The starting design was a 65-residue helical minibinder, modelled against the Knr4/Smi1-like domain-containing protein from Bacteria. Every structure and binding effect described here was computed, not measured, and only experiments could confirm it.

Target sequence: MDEFWTNSKYFTGPPLRDGMVQEAEALLGYKLPASYIALLQSRNGGTPIRDCFPTTTPTLWAKDHIALSGIRGVGGEWGIDSASLGSIPMIQEWGYPNIGIVIGECPSAGHDAVMLDYSLCGASGEPRVVHVETECSPLQVTFLASNFQSFINGLVSSDVYAAEV
Starting design: SEAKEFAEFLISKLRRHKMYVDRFSIEELGRRFLKEIKRYIKLTEEEKKELFEYIKRLLEEVYNS

Co-folded model of the target and the binder:
């Protein structure tokens, strides 16, 4: 059994139903990755069990990784397409770049996030996945994976990064 | 309360990454977590004040651990 999601209630929307993806795509102006949609079938947003991703360059979080508090789903009050809580307000109000979709929450209280980046492929292409830090100068974008499937396959347990005493 | 539980959830990740916490004062980080939680949970002004003090206590525990 492939265990991806924790039992945490946070960032979880209602079960994915017909039309929710199309509504989100229409609102956001991007085609969502098939792997993202497939992941949401088991739980429409939540906290991954493996909540860290390795980086080859330092980030605000750590010298060699980033952390997630959640991956957002589609629809409802908390989805990527939410007018109040979704990707568009994150870009407009929290300083994230207008390159795609904010899909990952990080435990920094808004200093960083994970984005689908469509700037190199266009709105209907396969976006890469990046980490964005908004309160550094200049704004720092760190490559994570070439597509969403590779991003979720590359997630590792925070235990890999246990701090030395 | 629901808001305090959410604060505990969000802040629990920081115990393994004290270097991130050390980059900010407790006051600064506390205001950021309050701002984040207010996006998800509707709070009265009194509830915000109580939550802010609770968040600061959680952060103090991380800072001193």
């Amino acid at each position: 059994m492939d265990e991806f999601w924790t039992n945490s209630k946070y960032f979880t929307g209602p079960p994915l139903r017909d039309g929710m993806v199309q509504e989100a795509e229409a609102l956001l102006g991007y085609k969502l990755p098939a792997s993202y949609i497939a992941l949401l079938q088991s739980r429409n947003g939540g906290t991954p069990i493996r909540d860290c991703f390795p980086t080859t360059t330092p980030t605000l979080w750590a010298k060699d990784h980033i952390a997630l508090s959640g991956i957002r789903g589609v629809g409802g009050e908390w989805g990527i397409d939410s007018a109040s809580l979704g990707s568009i307000p994150m870009i407009q109000e929290w300083g994230y770049p207008n390159i795609g979709i904010v899909i990952g929450e990080c435990p920094s209280a808004g200093h960083d996030a994970v984005m689908l980046d469509y700037s190199l492929c266009g709105a209907s292409g396969e976006p890469r996945v990046v980490h964005v830090e908004t309160e550094c100068s200049p704004l720092q974008v760190t490559f994570l994976a070439s597509n969403f499937q590779s991003f979720i396959n590359g997630l590792v347990s925070s235990d890999v990064y246990a701090a030395e005493v | 309360s629901e808001a305090k539980e959410f604060a505990e959830f969000l802040i629990s990740k920081l115990r393994r990454h004290k270097m991130y916490v050390d980059r900010f004062s407790i006051e600064e980080l506390g205001r950021r977590f309050l701002k984040e939680i207010k996006r998800y949970i509707k709070l009265t002004e009194e509830e915000k004040k109580e939550l802010f003090e609770y968040i600061k206590r959680l952060l103090e525990e991380v800072y001193n651990s």

The binder laid its first and third helices across the target, with a short second helix between them. On helix 1, Phe6 and Phe9 met the target's Tyr10 and Phe11, and Leu14 sat against its Trp61. On helix 2, Tyr20 reached the target's Leu60, Trp61 and Ser108. On helix 3, Phe33 met Ala109, Lys35 and Arg39 lay along Trp94, Arg32 paired with Glu135, and Tyr40 lay among Phe11, Trp78 and Leu85. Each variant below was built from the best design so far, and replaced it only if its predicted binding improved.

The first variant carried F33L. Phe33, on helix 3, rested against the target's Ala109, and the mutation exchanged its ring for a smaller, branched side chain. Predicted binding was reduced, so the starting design remained the best. The model did not place this variant reliably, so its new contacts are unknown. Leucine probably offered too little nonpolar surface here.

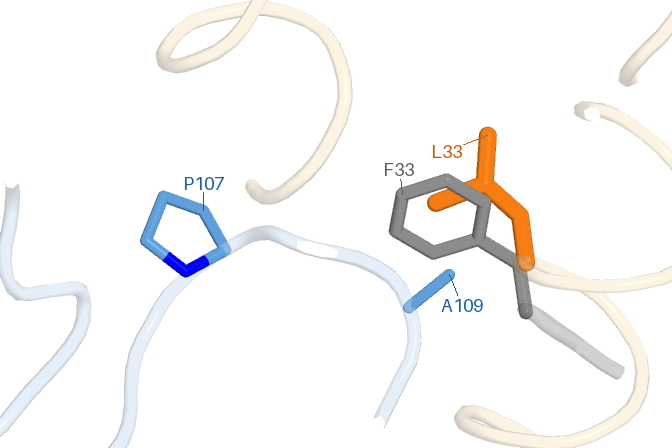
Close-up of F33L near the target's Pro107 and Ala109, with the old side chain in gray, the new one in orange and the target's residues in blue. Throughout, dashed lines are the polar contacts of just the one model drawn; the description keeps to bonds found in a majority of the models.

The next variant joined L14Y + K35F. Leu14, on helix 1, sat against the target's Trp61, while Lys35, on helix 3, lay along Trp94. The variant scored below the best design so far, which was kept. Again the modelled pose was too uncertain to show new contacts, and with two mutations made together, the loss cannot be assigned to either.

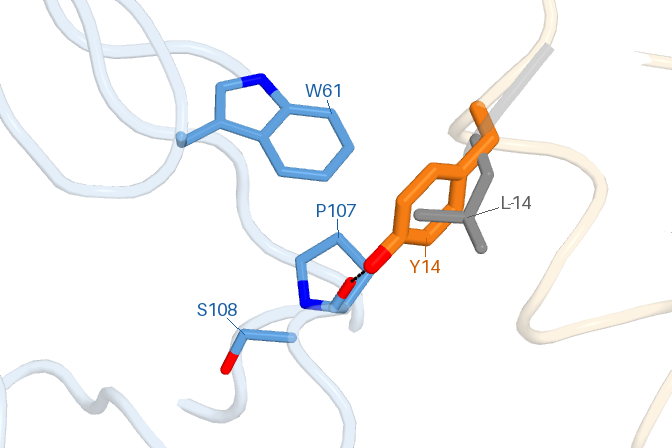
Close-up of L14Y with the target's Trp61, Pro107 and Ser108.

Position 14 changed again in E5I + L14Q. Glu5, near the start of helix 1, only grazed the target's Tyr10; Leu14 still covered Trp61. The model gave a predicted loss, and neither mutation was carried forward. No dependable contacts could be read for the new residues. Glutamine's polar side chain may have suited Trp61 less well than leucine, though E5I could also have contributed.

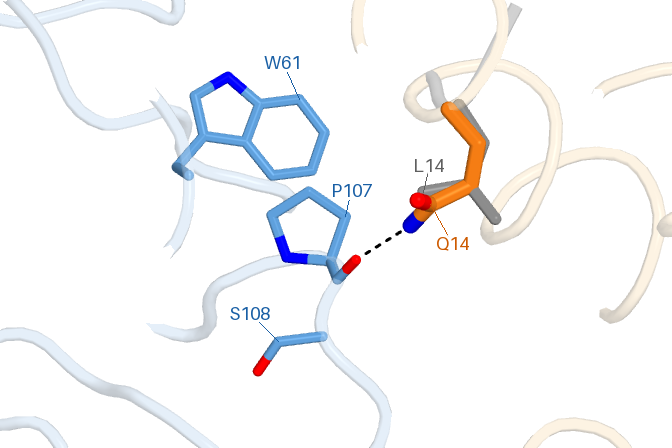
Close-up of L14Q with the target's Trp61, Pro107 and Ser108.

E5D + E36D shortened two acidic side chains while keeping their charge. Glu5 grazed Tyr10. Glu36, on helix 3, touched the target's Ala109 and hydrogen-bonded to its backbone, but also lay close to Glu105, another negative charge. Predicted binding was unchanged, and the best design so far stood. Asp5 still grazed Tyr10; Asp36 kept its contact with Ala109 but lost the hydrogen bond, and it remained near Glu105. That hydrogen bond may therefore have been worth little.

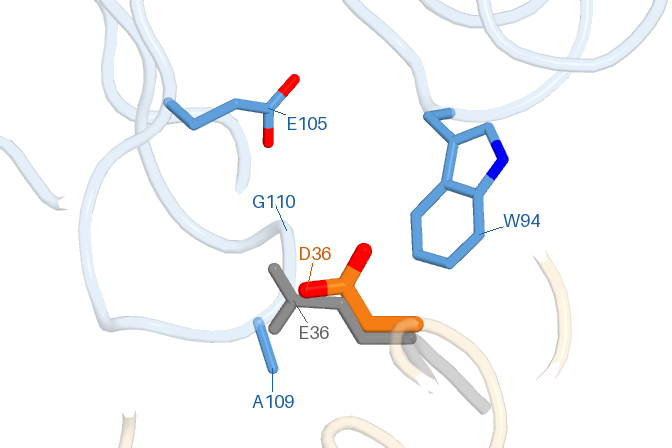
Close-up of E36D with the target's Trp94, Glu105, Ala109 and Gly110.

R16M + R32L removed two positive charges. Arg16, in the loop after helix 1, paired with the target's Asp159 and hydrogen-bonded to Ser158. Arg32, on helix 3, paired with Glu135, touched His111 and hydrogen-bonded to the backbone of Ala109. Predicted binding was weaker, and both arginines were retained. The new side chains had no trustworthy modelled position, but neither could form a salt bridge, which is a plausible reason for the loss.

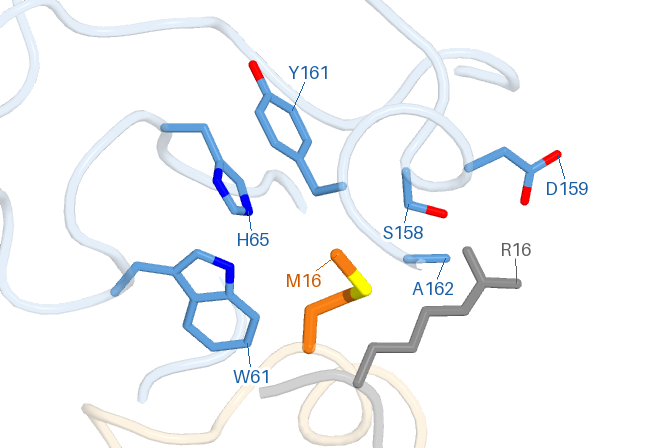
Close-up of R16M with the target's Trp61, His65, Ser158, Asp159, Tyr161 and Ala162.

F9H + R39I altered both long helices. Phe9 lay against the target's Tyr10, Phe11 and Thr47. Arg39 touched Leu85 and Trp94 and hydrogen-bonded to the backbone of Leu85, despite lying near Arg72, a like charge. This variant scored below the best design so far and was set aside. Its pose was not reliable enough to reveal what replaced those contacts. Histidine is more polar than phenylalanine and isoleucine cannot replace arginine's hydrogen bond, but the two effects were not separated.

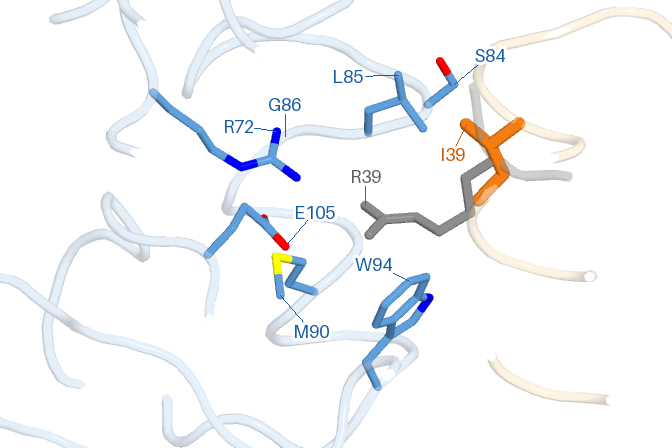
Close-up of R39I with the target's Arg72, Ser84, Leu85, Gly86, Met90, Trp94 and Glu105.

In F6L + R39L, the first position was Phe6 on helix 1, which lay against Tyr10 while its backbone hydrogen-bonded to the same target residue. The second was Arg39, with the contacts just described. The outcome was a predicted loss, leaving the best design so far in place. The new contacts could not be resolved. Leucine lacks both phenylalanine's ring and arginine's charge, so either mutation might have cost binding.

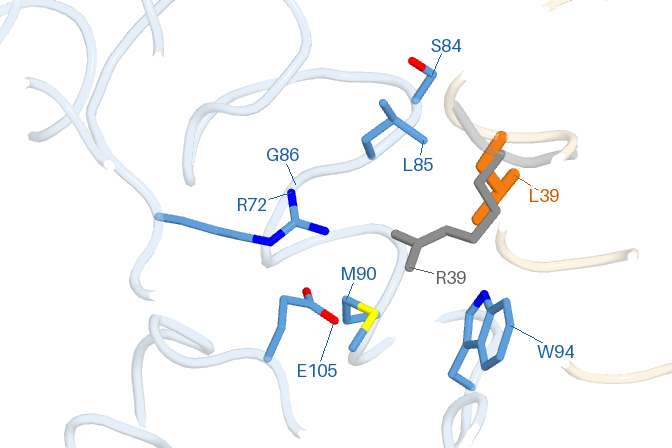
Close-up of R39L with the target's Arg72, Ser84, Leu85, Gly86, Met90, Trp94 and Glu105.

E36W was tested alone. It replaced the acidic Glu36, which touched Ala109 and lay near the target's like-charged Glu105, with a large aromatic residue. Predicted binding was greatly improved, and E36W was carried forward. Trp36 lay against the target's Met90, Trp94, Ala109 and Gly110. The gain came even though Arg16 lost its salt bridge with Asp159, His17 its hydrogen bond to His65, and Arg39 its hydrogen bond to the backbone of Leu85. The likely reason is broad nonpolar contact in place of a repelled charge.

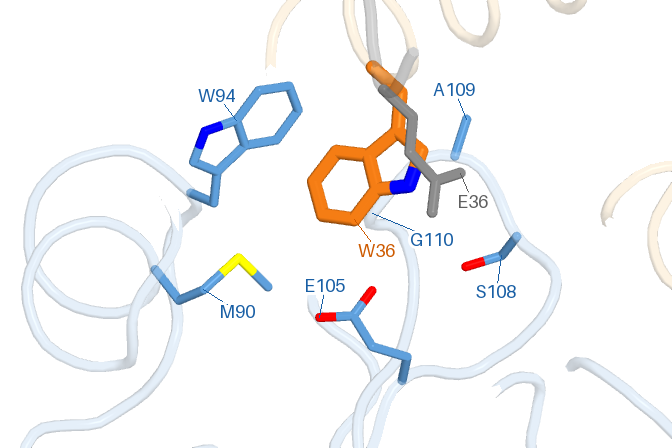
Close-up of E36W with the target's Met90, Trp94, Glu105, Ser108, Ala109 and Gly110.

With Trp36 in place, L10H + K35F was tried. Leu10, on helix 1, lightly touched the target's Ser69 and Pro107; Lys35 lay along Trp94. The result was a large predicted loss, and the best design so far was unchanged. Yet His10 lightly touched Phe11, Ser69, Cys106, Pro107 and Ser108, and Phe35 still lay against Trp94. These contacts do not explain the drop.

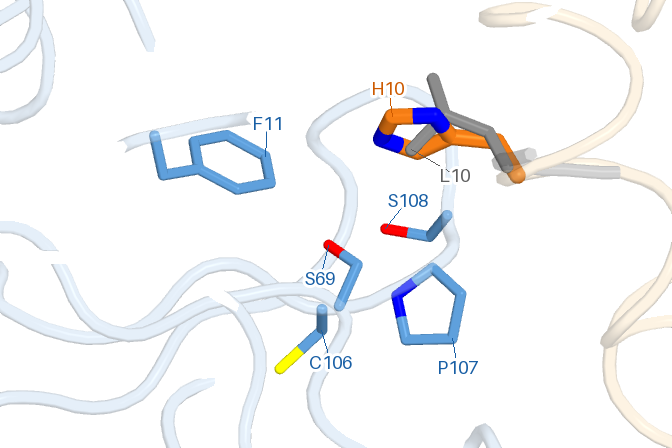
Close-up of L10H with the target's Phe11, Ser69, Cys106, Pro107 and Ser108.

W36F returned to position 36, exchanging one aromatic residue for a smaller one. Trp36 was touching Met90, Trp94, Ala109 and Gly110. Predicted binding was reduced, and Trp36 stayed. Phe36 reached only Ala109 and Gly110, while the binder's Tyr40 lost its contact with Phe11 and its hydrogen bond to Glu105. The smaller ring probably covered too little of the target.

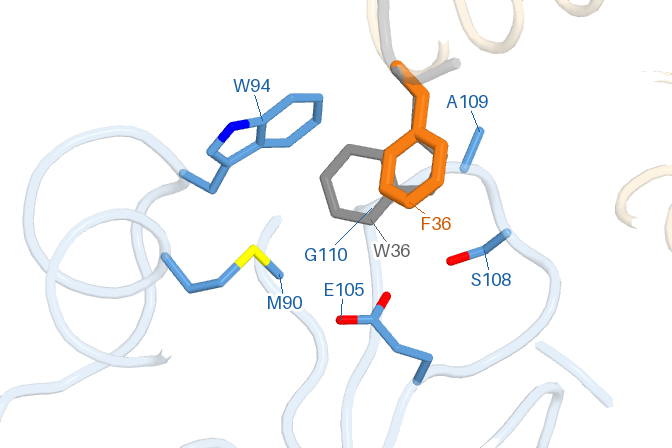
Close-up of W36F with the target's Met90, Trp94, Glu105, Ser108, Ala109 and Gly110.

E5M tested position 5 by itself, replacing a charged residue that only grazed Tyr10 with a nonpolar one. Predicted binding was unchanged, so the mutation was not adopted. Met5 also just grazed Tyr10. Elsewhere, Arg16 paired with Asp159, while Phe9 lost contact with Thr47 and Ser69. The slight contact at position 5 may be why its chemistry mattered so little.

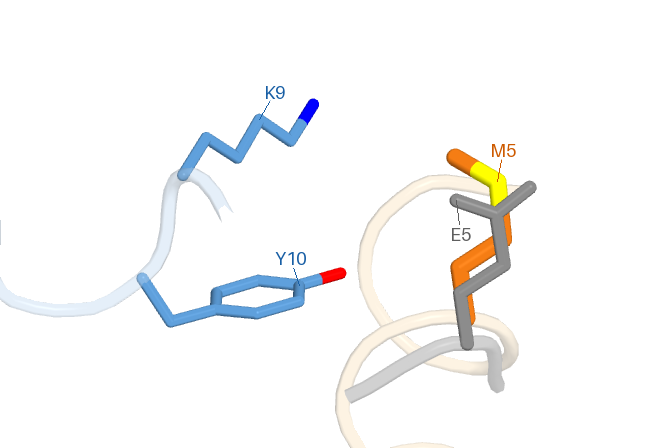
Close-up of E5M with the target's Lys9 and Tyr10.

K13F + Y40F put phenylalanine on two helices. Lys13, on helix 1, paired with the target's Asp51 and touched Pro107. Tyr40, on helix 3, lay against Phe11, Trp78 and Leu85 and hydrogen-bonded to Arg72 and Glu105. The variant scored above the best design so far, and both mutations were carried forward. Phe13 touched Ser69 and Pro107; Phe40 kept its three nonpolar contacts without the hydrogen bonds. Glu5 gained a salt bridge with Lys9, His17 regained its hydrogen bond to His65, and Phe9 lost contact with Thr47 and Ser69. Added nonpolar character may have outweighed the lost polar contacts, but the share of each mutation is unknown.

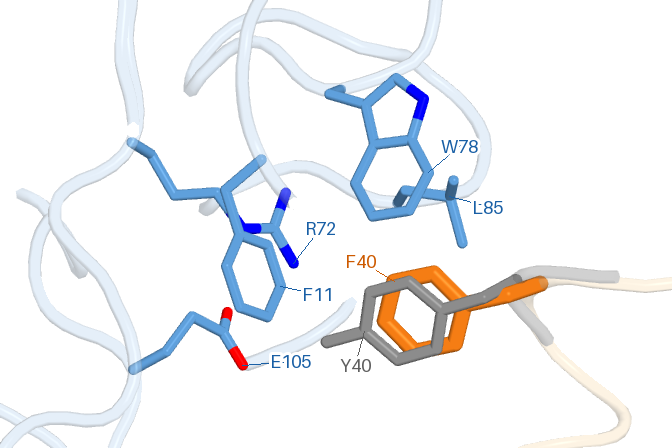
Close-up of Y40F with the target's Phe11, Arg72, Trp78, Leu85 and Glu105.

F13L + F33H changed two phenylalanines. Phe13 touched the target's Ser69 and Pro107, and Phe33 rested against Ala109. Predicted binding was much weaker, and both phenylalanines were kept. Leu13 and His33 touched the same target residues as before, though His17 lost its hydrogen bond to His65 and Arg39 its contact with Leu85. Histidine's greater polarity may have suited Ala109 poorly, but F13L could have shared the blame.

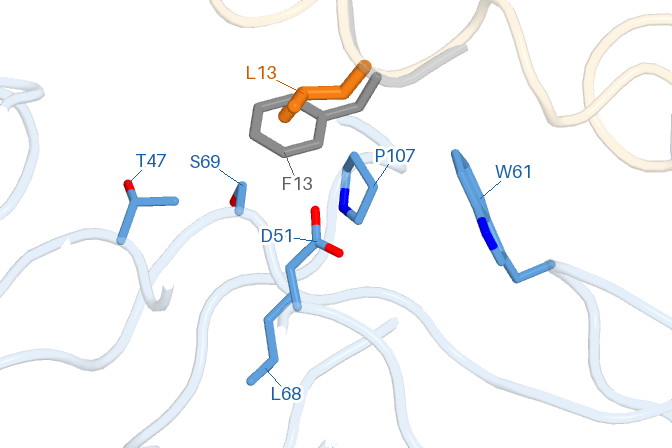
Close-up of F13L with the target's Thr47, Asp51, Trp61, Leu68, Ser69 and Pro107.

R16Y + W36K changed the loop and helix 3. Arg16 formed a salt bridge with Asp159, and Trp36 covered Met90, Trp94, Ala109 and Gly110. The variant brought a predicted loss and was not kept. Tyr16 held no lasting contact with the target. Lys36 hydrogen-bonded to the backbones of Cys106 and Ser108 but otherwise touched only Ala109. Tyr20 and Phe24 gained contact with His111, and Arg39 lost Leu85. The new hydrogen bonds probably did not make up for tryptophan's nonpolar surface, although R16Y clouds the comparison.

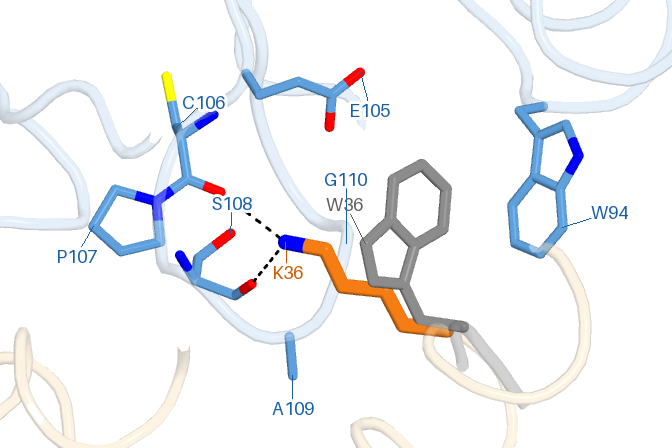
Close-up of W36K with the target's Trp94, Glu105, Cys106, Pro107, Ser108, Ala109 and Gly110.

R32P isolated position 32 on helix 3, where Arg32 touched the target's His111 and paired with Glu135. There was a large predicted loss, and arginine remained. Pro32 still touched His111 but could not pair with Glu135, and His17 lost its hydrogen bond to Trp61. The missing positive charge is a likely reason.

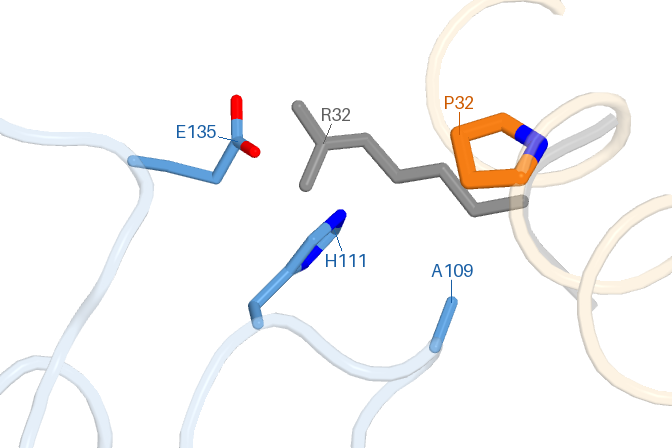
Close-up of R32P with the target's Ala109, His111 and Glu135.

R16G + K48A trimmed two long, charged side chains. Arg16 paired with Asp159 from its loop; Lys48, on helix 4, had no lasting contact with the target. Predicted binding was improved, and both mutations joined the best design so far. Neither Gly16 nor Ala48 held on to the target, and His17 lost its contact with His65. The contacts therefore do not explain the gain, nor show which mutation produced it.

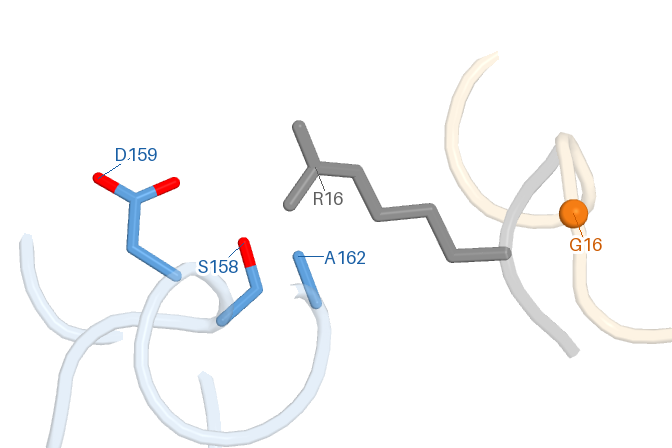
Close-up of R16G with the target's Ser158, Asp159 and Ala162.

L10K + F13W enlarged two neighboring parts of helix 1. Leu10 barely met Pro107, and Phe13 touched Ser69 and Pro107. This variant scored below the best design so far, which was retained. Lys10 paired with Glu105 and hydrogen-bonded to Ser69 and the backbone of Cys106; Trp13 spread over Thr47, Asp51, Leu68, Ser69 and Pro107. Phe6, however, lost contact with Trp78. More contact did not bring stronger predicted binding, and the modelled contacts do not show why.

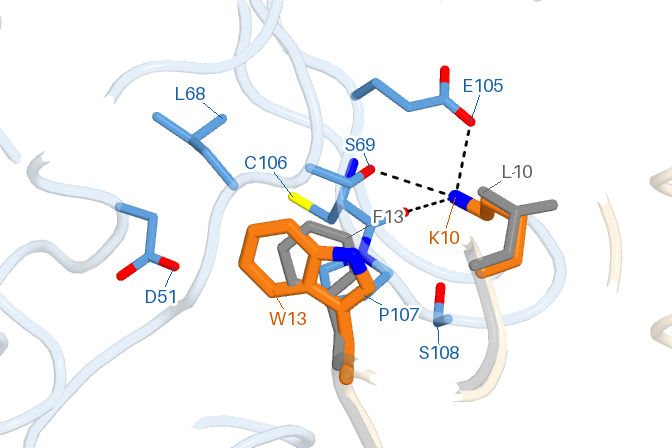
Close-up of F13W and L10K with the target's Asp51, Leu68, Ser69, Glu105, Cys106, Pro107 and Ser108.

F9V + F40I replaced two aromatic rings with smaller, branched side chains. Phe9 lay against Tyr10 and Phe11, and Phe40 against Phe11, Trp78 and Leu85. Predicted binding was greatly reduced, and neither mutation was accepted. Val9 kept Tyr10 and Ile40 kept Trp78 and Leu85, but both lost Phe11. Phe6 also lost its backbone hydrogen bond to Tyr10, while Tyr20 and Phe24 gained contact with His111. The missing aromatic surface around Phe11 is a plausible reason, shared between the two mutations.

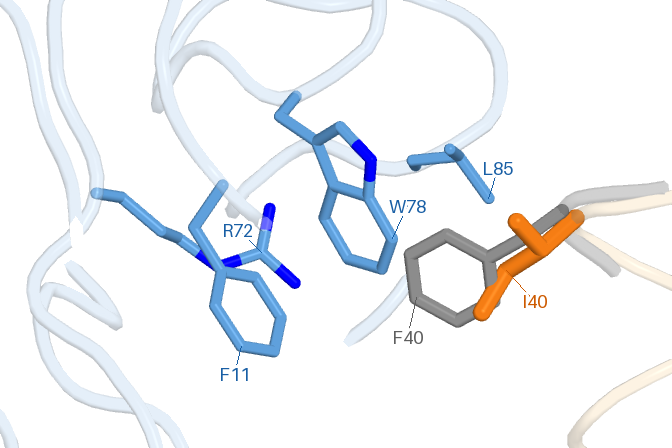
Close-up of F40I with the target's Phe11, Arg72, Trp78 and Leu85.

The best design overall therefore carried E36W, K13F, Y40F, R16G and K48A, and its predicted binding was far stronger than that of the starting design.

Best design overall: SEAKEFAEFLISFLRGHKMYVDRFSIEELGRRFLKWIKRFIKLTEEEAKELFEYIKRLLEEVYNS

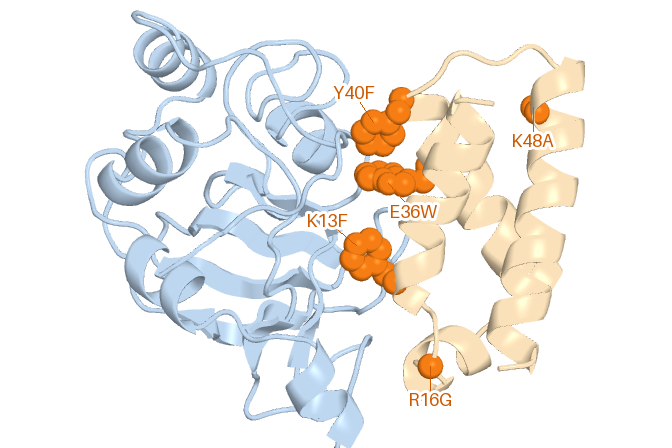
The whole final complex, with the target in pale blue, the binder in pale orange and the side chains that differ from the start as orange spheres.

The predictions favored a binder that covers this target's aromatic and nonpolar surface with rings of the right size. The clearest case was position 36, where tryptophan spanned Met90, Trp94, Ala109 and Gly110. Phenylalanine there was weaker, aspartate brought no gain over glutamate in a paired variant, and lysine appeared only in a losing pair.

Phenylalanine was also favored at position 33, against Ala109: leucine alone reduced predicted binding, and histidine fell within a losing pair. Phenylalanines at 6, 9 and 40 served the surface around Tyr10, Phe11, Trp78 and Leu85. Smaller or more polar replacements there appeared only in losing pairs, so the support is real but shared. Phenylalanine at 13 arrived in a winning pair, and neither leucine nor tryptophan improved on it in paired tests. Leucine at 14, facing Trp61, was likewise never bettered.

Charge was worth keeping where it had a partner and a clear effect. Arg32, opposite Glu135, was the strongest example, although proline also tends to disturb helices, so R32P did not test charge alone. Arg39 was lost only in losing pairs. By contrast, Arg16's salt bridge with Asp159 proved dispensable in the company of K48A, and position 5 tolerated either charge or a nonpolar side chain.

What the predictions advised against was an acidic residue beside Glu105, shrinking the rings that cover the target's aromatic patch, and trusting added contacts by themselves. Changes at Leu10 made new contacts yet appeared only in losing pairs, a reminder that a fuller interface is not always a better one.